The target is a DUF1654 domain-containing protein from Pseudomonas, possibly one domain of it: MEAHSLDRQSAKTYAALTRRIHAAVHSRLAQAEHQVIIRREPHESQSDWDRLIEEIRDAEVVTITPRPDGSAHLAWYVENEL

The starting binder is a 113-residue nanobody: EVQLVESGGGVVQPGGSLRLSCVASRIPSIFLMEAWYRQTPGNQRDWLATIDYYGTINYADSVKGRFTVSRDNAKNTVYLQMNSLRPEDTALYYCRDEVLRYWGQGTLVTVSS

Co-folded model of the target and the binder:
């Protein structure tokens, strides 16, 4: 297996993870409540998950809180509610 | 801090074209869903188009066929290509992130003969 094939596979797994979490954030309930609980699924790599969590932590308006069961709670403020 | 900055507005003759840009700062990719709006004095902001991080696009009927939205994720930039411009397209054009509901400051487009 060539290194480019492994890199391409790694990019595919990260993209699949971010797309799934993007869908959770954009769900009707998450948008109504400005919050969502996210969880890594067993088939998803821990390194992809950790990368995503670090990208979220850098956001000034998004609060991430680890939960005891390994999931994470995301909450965000919306500017124009009044 | 989170910012959305529009650019590319200007004065153009009827039938002309302009390309607007919106650069997003410090918004994680899973939160990116940008929309273009426009506003004339005394009126509410009108939605024009929305694009998410993965390229899903929706347009208002009033601009379908004349305006095209696209994005460059490497630059965290969304574009609005406006063609066949009419005097009624004169407005302040705003970029907004639809998840975090942050507005840019706007860029002025004037279409005059």
């Amino acid at each position: 297996m060539e290194a480019h094939s492994l890199d391409r596979q790694s990019a595919k797994t990260y993209a699949a993870l971010t797309r799934r979490i993007h869908a959770a954030v954009h769900s009707r309930l998450a948008q109504a409540e400005h919050q969502v609980i996210i969880r890594r699924e067993p088939h998803e790599s821990q390194s992809d998950w950790d990368r995503l969590i670090e990208e979220i932590r850098d956001a000034e308006v998004v609060t991430i809180t680890p939960r005891p069961d390994g999931s994470a709670h995301l909450a965000w403020y919306v500017e124009n509610e009044l | 801090e989170v910012q959305l900055v529009e650019s590319g507005g200007g004065v153009v003759q009827p039938g002309g074209s302009l390309r607007l840009s919106c650069v997003a700062s410090r918004i994680p990719s899973i939160f990116l869903m940008e929309a273009w709006y426009r506003q004339t004095p005394g009126n509410q902001r009108d939605w024009l188009a929305t694009i998410d991080y993965y390229g899903t696009i929706n347009y208002a009927d009033s601009v379908k066929g004349r305006f095209t939205v696209s994005r460059d994720n490497a630059k965290n930039t969304v574009y609005l290509q406006m063609n066949s411009l009419r005097p009624e397209d004169t407005a302040l054009y705003y970029c907004r992130d639809e998840v975090l509901r942050y507005w840019g400051q706007g860029t002025l487009v004037t279409v005059s003969s």

The site combines a helical face, running from Ala15 to His26, with a neighboring helix carrying Ile56 and Ala59, and loops that present Val61, Val62 and the stretch from Trp76 to Leu82. All structures and binding effects here are computed estimates, and none has been tested experimentally.

Residues are numbered sequentially along each chain, without an antibody numbering scheme. Substitutions are always in the nanobody, and the partners they touch belong to the target. Each variant is compared with the parent sequence, the best design up to that point.

## Variant 1: position 101

Arginine 101, in CDR3, changes to lysine. The arginine rests against Val78 and forms a salt bridge with Glu81. The substitution is predicted to be tolerated, and the parent stays as it is. Lysine keeps the Val78 contact without the salt bridge, suggesting that this charge pair contributes little.

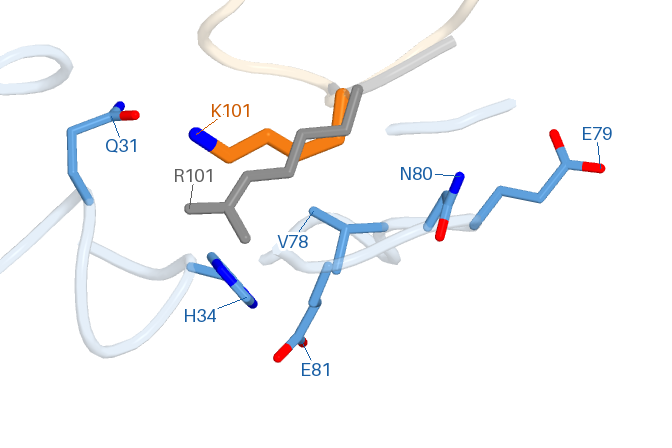
Arginine 101 to lysine near the target's Val78 and Glu81, with the old side chain gray, the new one orange and target residues blue. Each close-up shows one of several predicted models, with close polar atoms joined by dashes; some don't hold up in repeat predictions, and the text doesn't count them.

## Variant 2: positions 31 and 53

Phenylalanine 31 to leucine in CDR1 comes with tyrosine 53 to threonine in CDR2. The phenylalanine lies against Val25, Val62 and Trp76, while the tyrosine only grazes His22. Together they are predicted to be damaging. The modeled complex is too uncertain to show new contacts or tell which substitution is responsible.

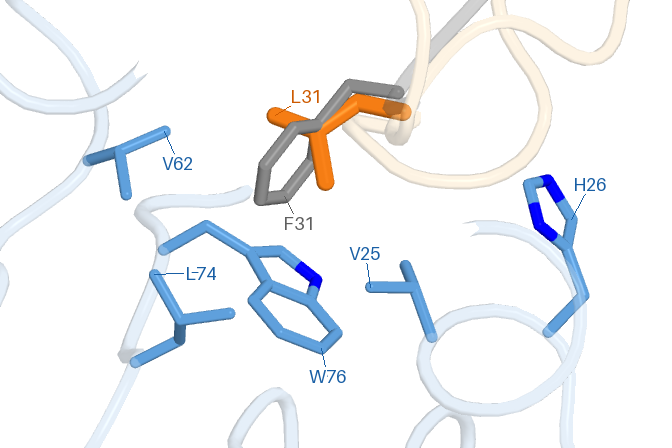
Phenylalanine 31 to leucine beside the target's Val25, Val62 and Trp76.

## Variant 3: positions 32 and 101

Leucine 32, a CDR1 residue that brushes His22 and His26, becomes glutamine. Alongside it, arginine 101 to glycine removes the side chain that meets Val78 and Glu81. This pair is predicted to be advantageous, and both substitutions enter the parent sequence.

Gln32 makes a backbone hydrogen bond to His22. Gly101 hardly touches the target, but the nanobody's Leu100 gains a backbone-to-backbone hydrogen bond with Glu79. Glycine's flexibility may let CDR3 settle closer, though either substitution could supply the benefit.

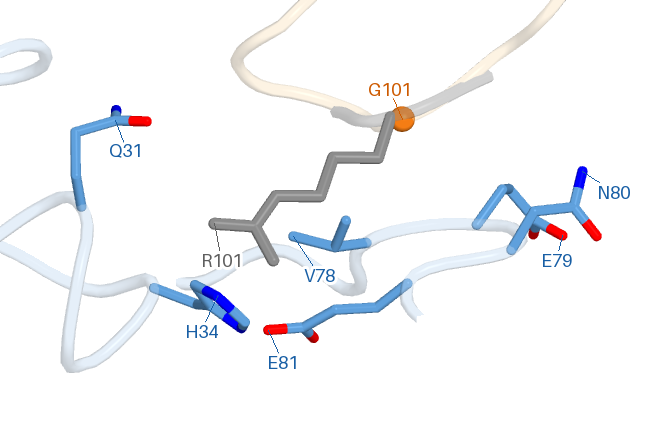
Arginine 101 to glycine alongside the target's Val78, Glu79, Asn80 and Glu81.

## Variant 4: positions 54 and 99

Here tyrosine 54 changes to glutamate and valine 99 to histidine. The CDR2 tyrosine lies across Thr18, Arg19 and His22, hydrogen bonding to the first two. The CDR3 valine touches His26 and Trp76, with a backbone hydrogen bond to the latter. The predicted effect is severely damaging.

Glu54 finds no stable partner, and the nanobody's Asp52 loses His22. His99 meets Val25 and hydrogen bonds to His26 but leaves Trp76. Losing the ring against the helix and losing the tryptophan contact could both be costly.

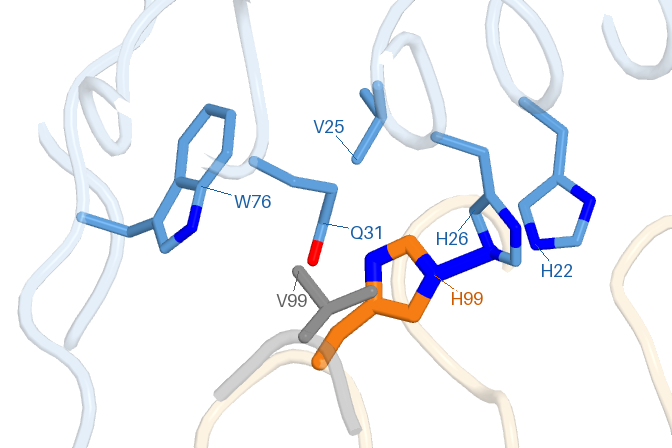
Valine 99 to histidine near the target's Val25, His26 and Trp76.

## Variant 5: position 28

Proline 28, which sets CDR1 against Glu55 and Ala59, changes to valine. This is predicted to be damaging. Valine only skims Glu55, Ile56 and Ala59. Proline's ring restricts the backbone, so it may hold a close-fitting loop shape that valine cannot.

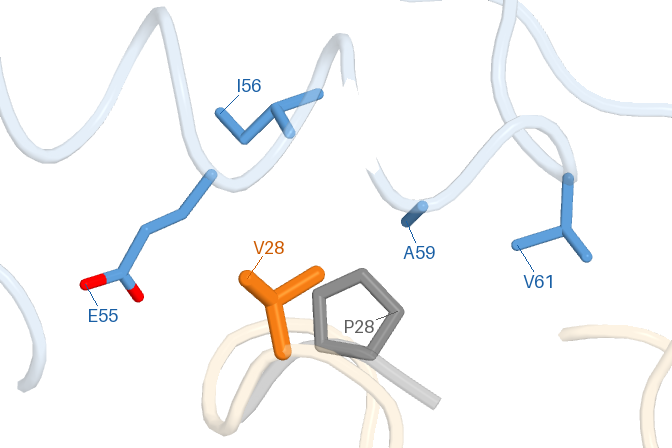
Proline 28 to valine facing the target's Glu55, Ile56 and Ala59.

## Variant 6: position 53

Tyrosine 53 to threonine now appears alone, replacing a ring that scarcely reaches His22. The prediction is again damaging. Threonine makes the same faint contact, but the nanobody's Tyr54 loses a hydrogen bond to Thr18. Tyr53 may therefore help position its neighbor, and its replacement could account for the setback in variant 2.

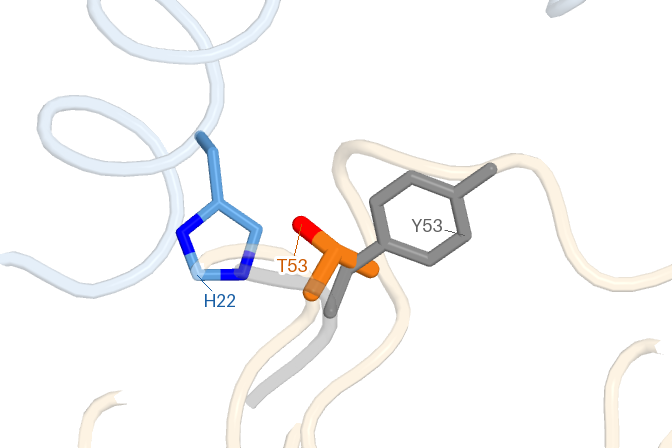
Tyrosine 53 to threonine near the target's His22.

## Variant 7: position 96

Arginine 96, at the base of CDR3, lightly touches Val78, Glu79 and Asn80. Changing it to glutamate is predicted to be damaging. The new side chain holds no lasting contact, plausibly because it is shorter and brings negative charge toward an already acidic loop.

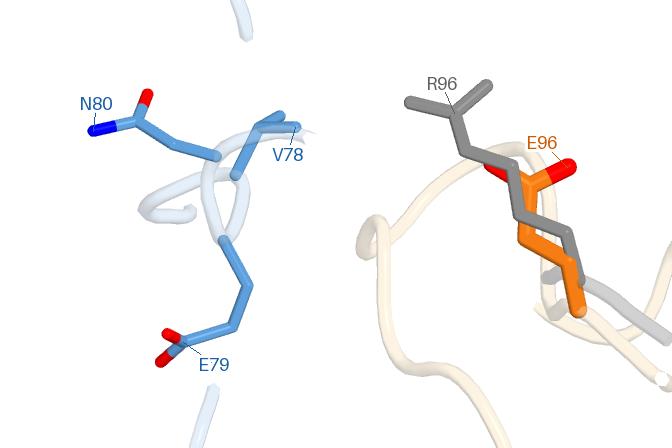
Arginine 96 to glutamate opposite the target's Val78, Glu79 and Asn80.

## Variant 8: positions 54 and 100

Tyrosine 54 to histidine is paired with leucine 100 to asparagine. The tyrosine covers Thr18, Arg19 and His22, while the leucine contacts Val61 and Trp76 and bonds to the Glu79 backbone. The combination is predicted to be tolerated, though it is not carried forward.

His54 preserves the packing without tyrosine's hydrogen bonds. Asn100 gives up Trp76, keeps Val61 and Glu79, and hydrogen bonds to the Tyr77 backbone. Elsewhere, the nanobody's Glu1, Ser29 and Tyr102 gain contacts, so gains may be offsetting losses.

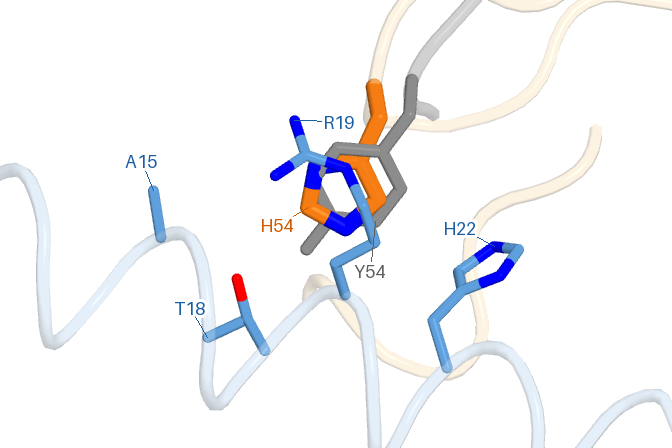
Tyrosine 54 to histidine against the target's Thr18, Arg19 and His22.

## Variant 9: position 29

Serine 29 in CDR1, which makes a backbone hydrogen bond to Glu55, becomes lysine. Predicted binding is essentially unchanged, so the parent keeps serine. Lysine leans on Thr18 instead of pairing with the glutamate, and the nanobody's Ile30 loses the target's Leu52. This looks like an even trade.

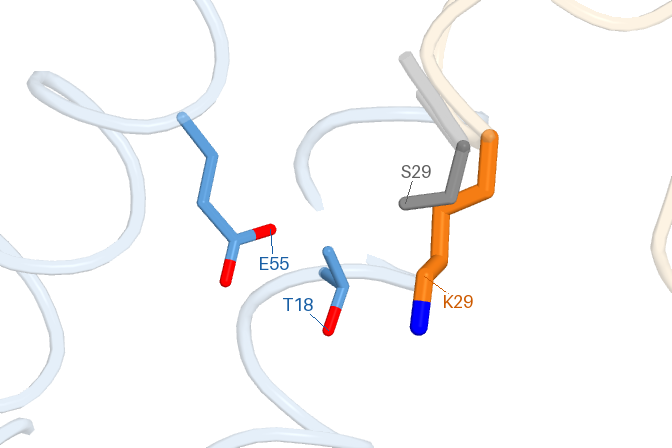
Serine 29 to lysine near the target's Thr18 and Glu55.

## Variant 10: position 101

Glycine 101, in slight contact with Val78, Glu79 and Asn80, changes to lysine. The substitution is predicted to be damaging, even though lysine rests against Val78. Since lysine and arginine perform alike in variant 1, glycine seems preferable to either long, positive side chain, perhaps for its backbone freedom.

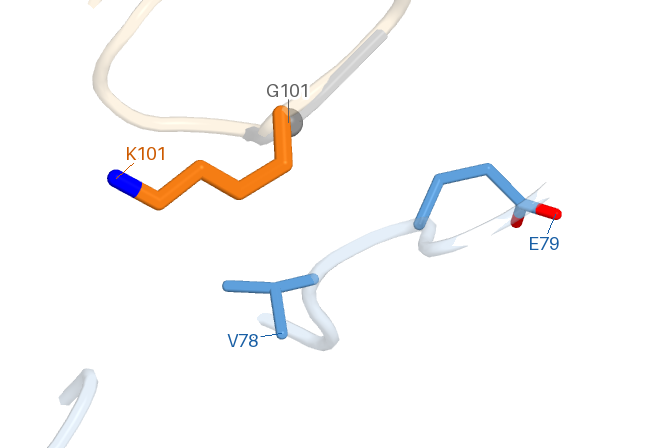
Glycine 101 to lysine beside the target's Val78 and Glu79.

## Variant 11: positions 28 and 99

Proline 28 to tryptophan joins valine 99 to threonine. The proline sits on Glu55 and Ala59, and the valine on His26 and Trp76. In the prediction, the pair is damaging.

Trp28 adds contact with Ile56 and a hydrogen bond to the Glu55 backbone, but the nanobody's Ile30 loses the target's Leu52. Thr99 hydrogen bonds to His26 and, like histidine earlier, abandons Trp76. The new bonds may not repay the loss of proline's rigidity or valine's nonpolar fit.

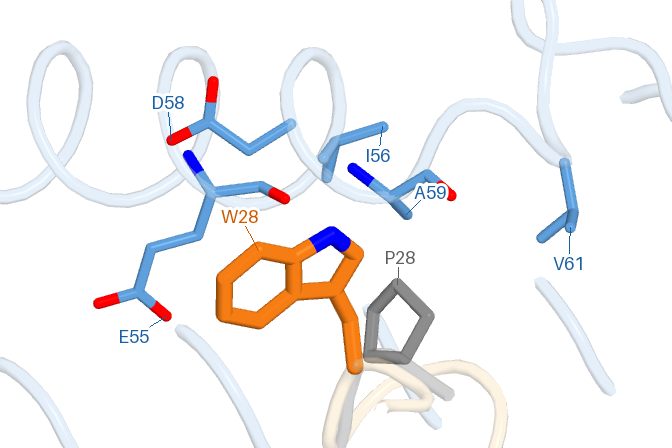
Proline 28 to tryptophan near the target's Glu55, Ile56 and Ala59.

## Variant 12: positions 96 and 100

Arginine 96 changes to leucine and leucine 100 to methionine. The arginine skirts Val78 through Asn80, and the original leucine engages Val61, Trp76 and Glu79. These substitutions are predicted to be damaging.

Leu96 reaches Leu82, Met100 retains its predecessor's partners, and CDR1 even gains contacts, so the contacts do not explain the result. Removal of Arg96 is a feature shared with variant 7, but methionine could also contribute.

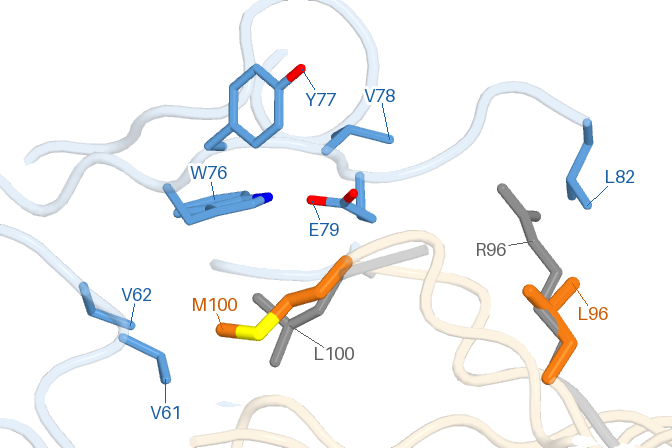
Arginine 96 to leucine and leucine 100 to methionine, with the target's Val61, Trp76, Glu79 and Leu82.

## Variant 13: position 30

Isoleucine 30 in CDR1 nestles among the target's Thr18, Ile21, His22, Leu52 and Ile56. Changing it to threonine is predicted to be tolerated, and the parent retains isoleucine. Threonine holds only Thr18 and Ile21, but the nanobody's Pro28 and Phe31 pick up Ile56, and its Ser29 hydrogen bonds to Glu55. The neighbors appear to compensate for the smaller side chain.

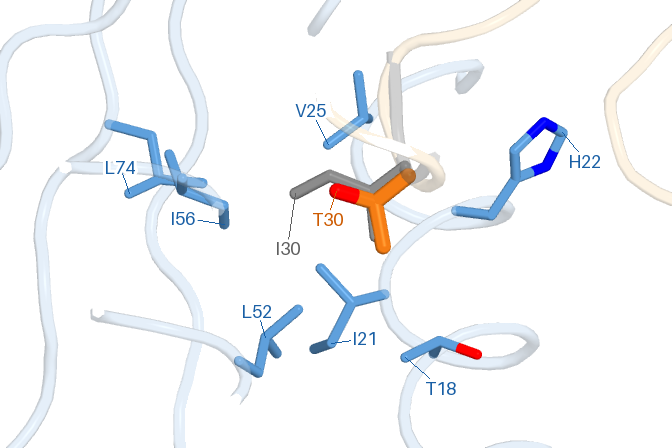
Isoleucine 30 to threonine among the target's Thr18, Ile21, His22, Leu52 and Ile56.

## Variant 14: positions 26 and 53

Arginine 26 to lysine in CDR1 accompanies tyrosine 53 to asparagine. The arginine grazes Asp58 and Ala59, and the tyrosine grazes His22. The outcome is predicted to be damaging. Lys26 just reaches Ala59, while Asn53 has no consistent partner. This fits a supporting role for Tyr53, although the lysine's share is unknown.

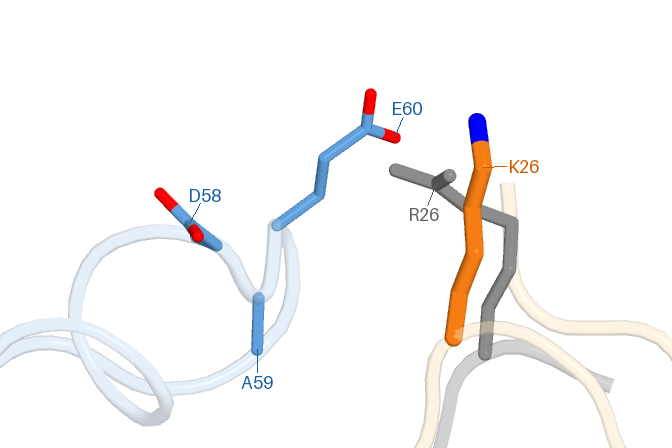
Arginine 26 to lysine near the target's Asp58 and Ala59.

## Variant 15: positions 29 and 31

Serine 29 changes to glutamine, and phenylalanine 31 to leucine. The serine has its backbone hydrogen bond to Glu55, and the phenylalanine contacts Val25, Val62 and Trp76. The predicted effect is advantageous, and both join the parent sequence.

Gln29 lightly touches Thr18 and His22. Leu31 keeps Val62 and makes a backbone hydrogen bond to His26. The nanobody's Pro28 gains Val61, while its Ile30 releases the target's His22 and Leu52. CDR1 seems to reseat itself, possibly helped by the smaller leucine, but neither substitution can be credited alone.

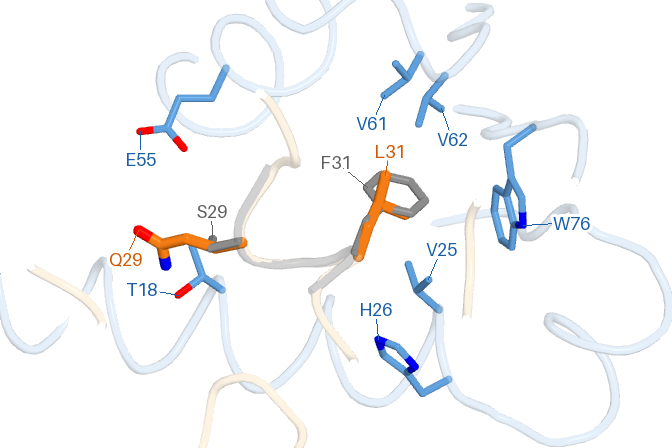
Serine 29 to glutamine and phenylalanine 31 to leucine, with the target's Thr18, His26, Glu55 and Val62.

## Variant 16: positions 28 and 100

Proline 28 to isoleucine is combined with leucine 100 to tryptophan. The proline now rests on Ala59 and Val61, and the leucine on Val61 and Trp76. This variant is predicted to be highly damaging, and no reliable binding arrangement emerges. Both original residues touch Val61, so enlarging them may crowd the same patch.

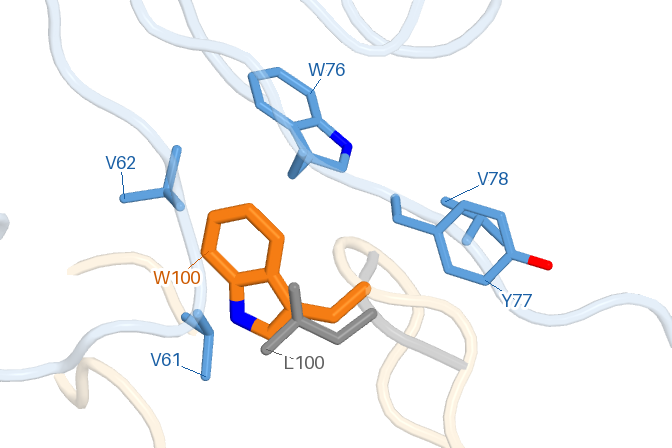
Leucine 100 to tryptophan near the target's Val61 and Trp76.

## Variant 17: position 33

Methionine 33 in CDR1, which lies against His26, becomes lysine. The substitution is predicted to be advantageous and is carried forward. Lysine lies against the same histidine, so the contacts offer no clear explanation. One possibility is that its carbon chain preserves the packing while its charged tip suits the solvent.

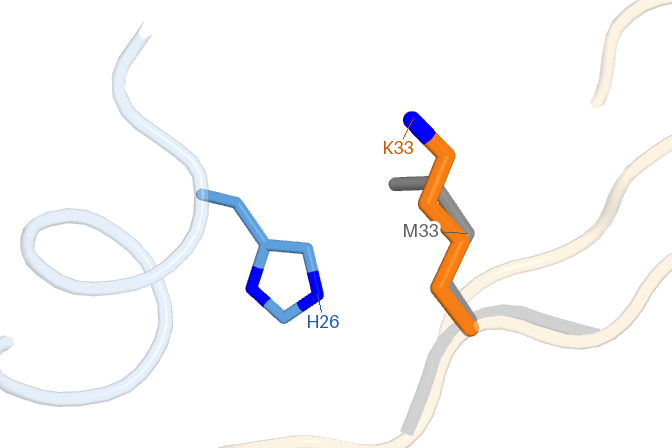
Methionine 33 to lysine against the target's His26.

## Variant 18: positions 31 and 100

Leucine 31 changes to tyrosine and leucine 100 to glycine. The first leucine engages His26 and Val62, and the second Val61, Trp76 and Glu79. Together, the changes are predicted to be severely damaging.

Tyr31 keeps its partners and adds Trp76, whereas Gly100 retains only the backbone bond to Glu79. Stripping the side chain from Val61 and Trp76 is a likely cost, though tyrosine's bulk may also matter.

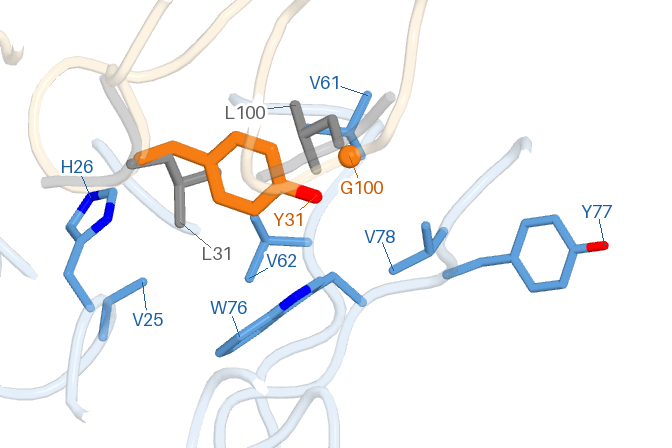
Leucine 31 to tyrosine and leucine 100 to glycine around the target's His26, Val61, Val62 and Trp76.

## Variant 19: positions 28 and 100

Proline 28, on Ala59 and Val61, becomes arginine, while leucine 100, on Val61 and Trp76, becomes tyrosine. The prediction is strongly damaging, with the nanobody's placement too uncertain to read contacts. As in variant 16, losing the proline, crowding Val61 with an aromatic ring, or both could be responsible.

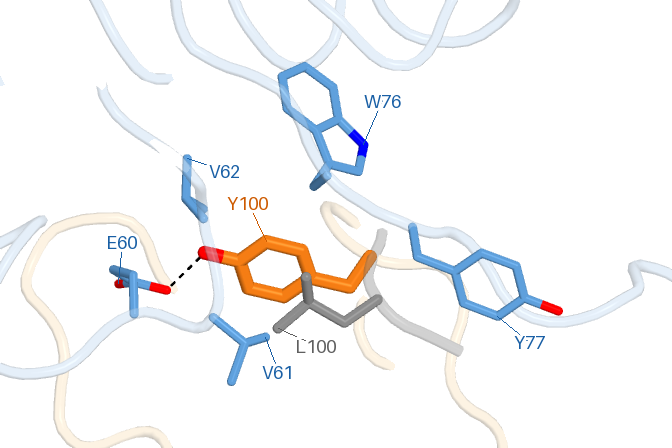
Leucine 100 to tyrosine near the target's Val61 and Trp76.

## What the predictions favor

The best design overall is variant 17: EVQLVESGGGVVQPGGSLRLSCVASRIPQILQKEAWYRQTPGNQRDWLATIDYYGTINYADSVKGRFTVSRDNAKNTVYLQMNSLRPEDTALYYCRDEVLGYWGQGTLVTVSS

It carries Gln29, Leu31, Gln32, Lys33 and Gly101. It is predicted to bind far better than the starting nanobody, and its interface is modeled with confidence.

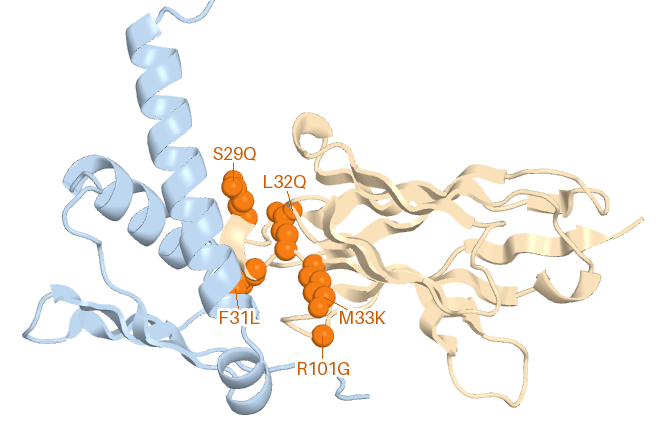
The final complex, with the target pale blue, the nanobody pale orange and side chains that differ from the start as orange spheres.

Along the target's helical face, the predictions favor a ring at nanobody position 54, against Arg19 and His22, with Tyr53 kept beside it. CDR1 does best with proline at 28, against Ala59 and Val61, and Gln29 paired with Leu31. The backbone hydrogen bonds of Leu31 and Gln32 engage the target's histidines, and lysine at 33 is preferred to methionine. Ile30 fits between the helices, though threonine is tolerated there.

Around the target's Trp76 and Val61, the predictions favor modest nonpolar side chains, as in the nanobody's Val99 and Leu100, although asparagine at 100 is tolerated alongside His54. Toward the acidic loop they favor Arg96, a flexible Gly101 and the backbone bond from Leu100 to Glu79. The framework residues Tyr37 and Trp103 complete this edge against the target's Leu82.

The predictions argue against replacing Pro28, shrinking Tyr53, putting glutamate at 96 or returning a long side chain to 101. Glutamate at 54, polar residues at 99, and glycine or large aromatics at 100 also look risky, though each appears only alongside another substitution.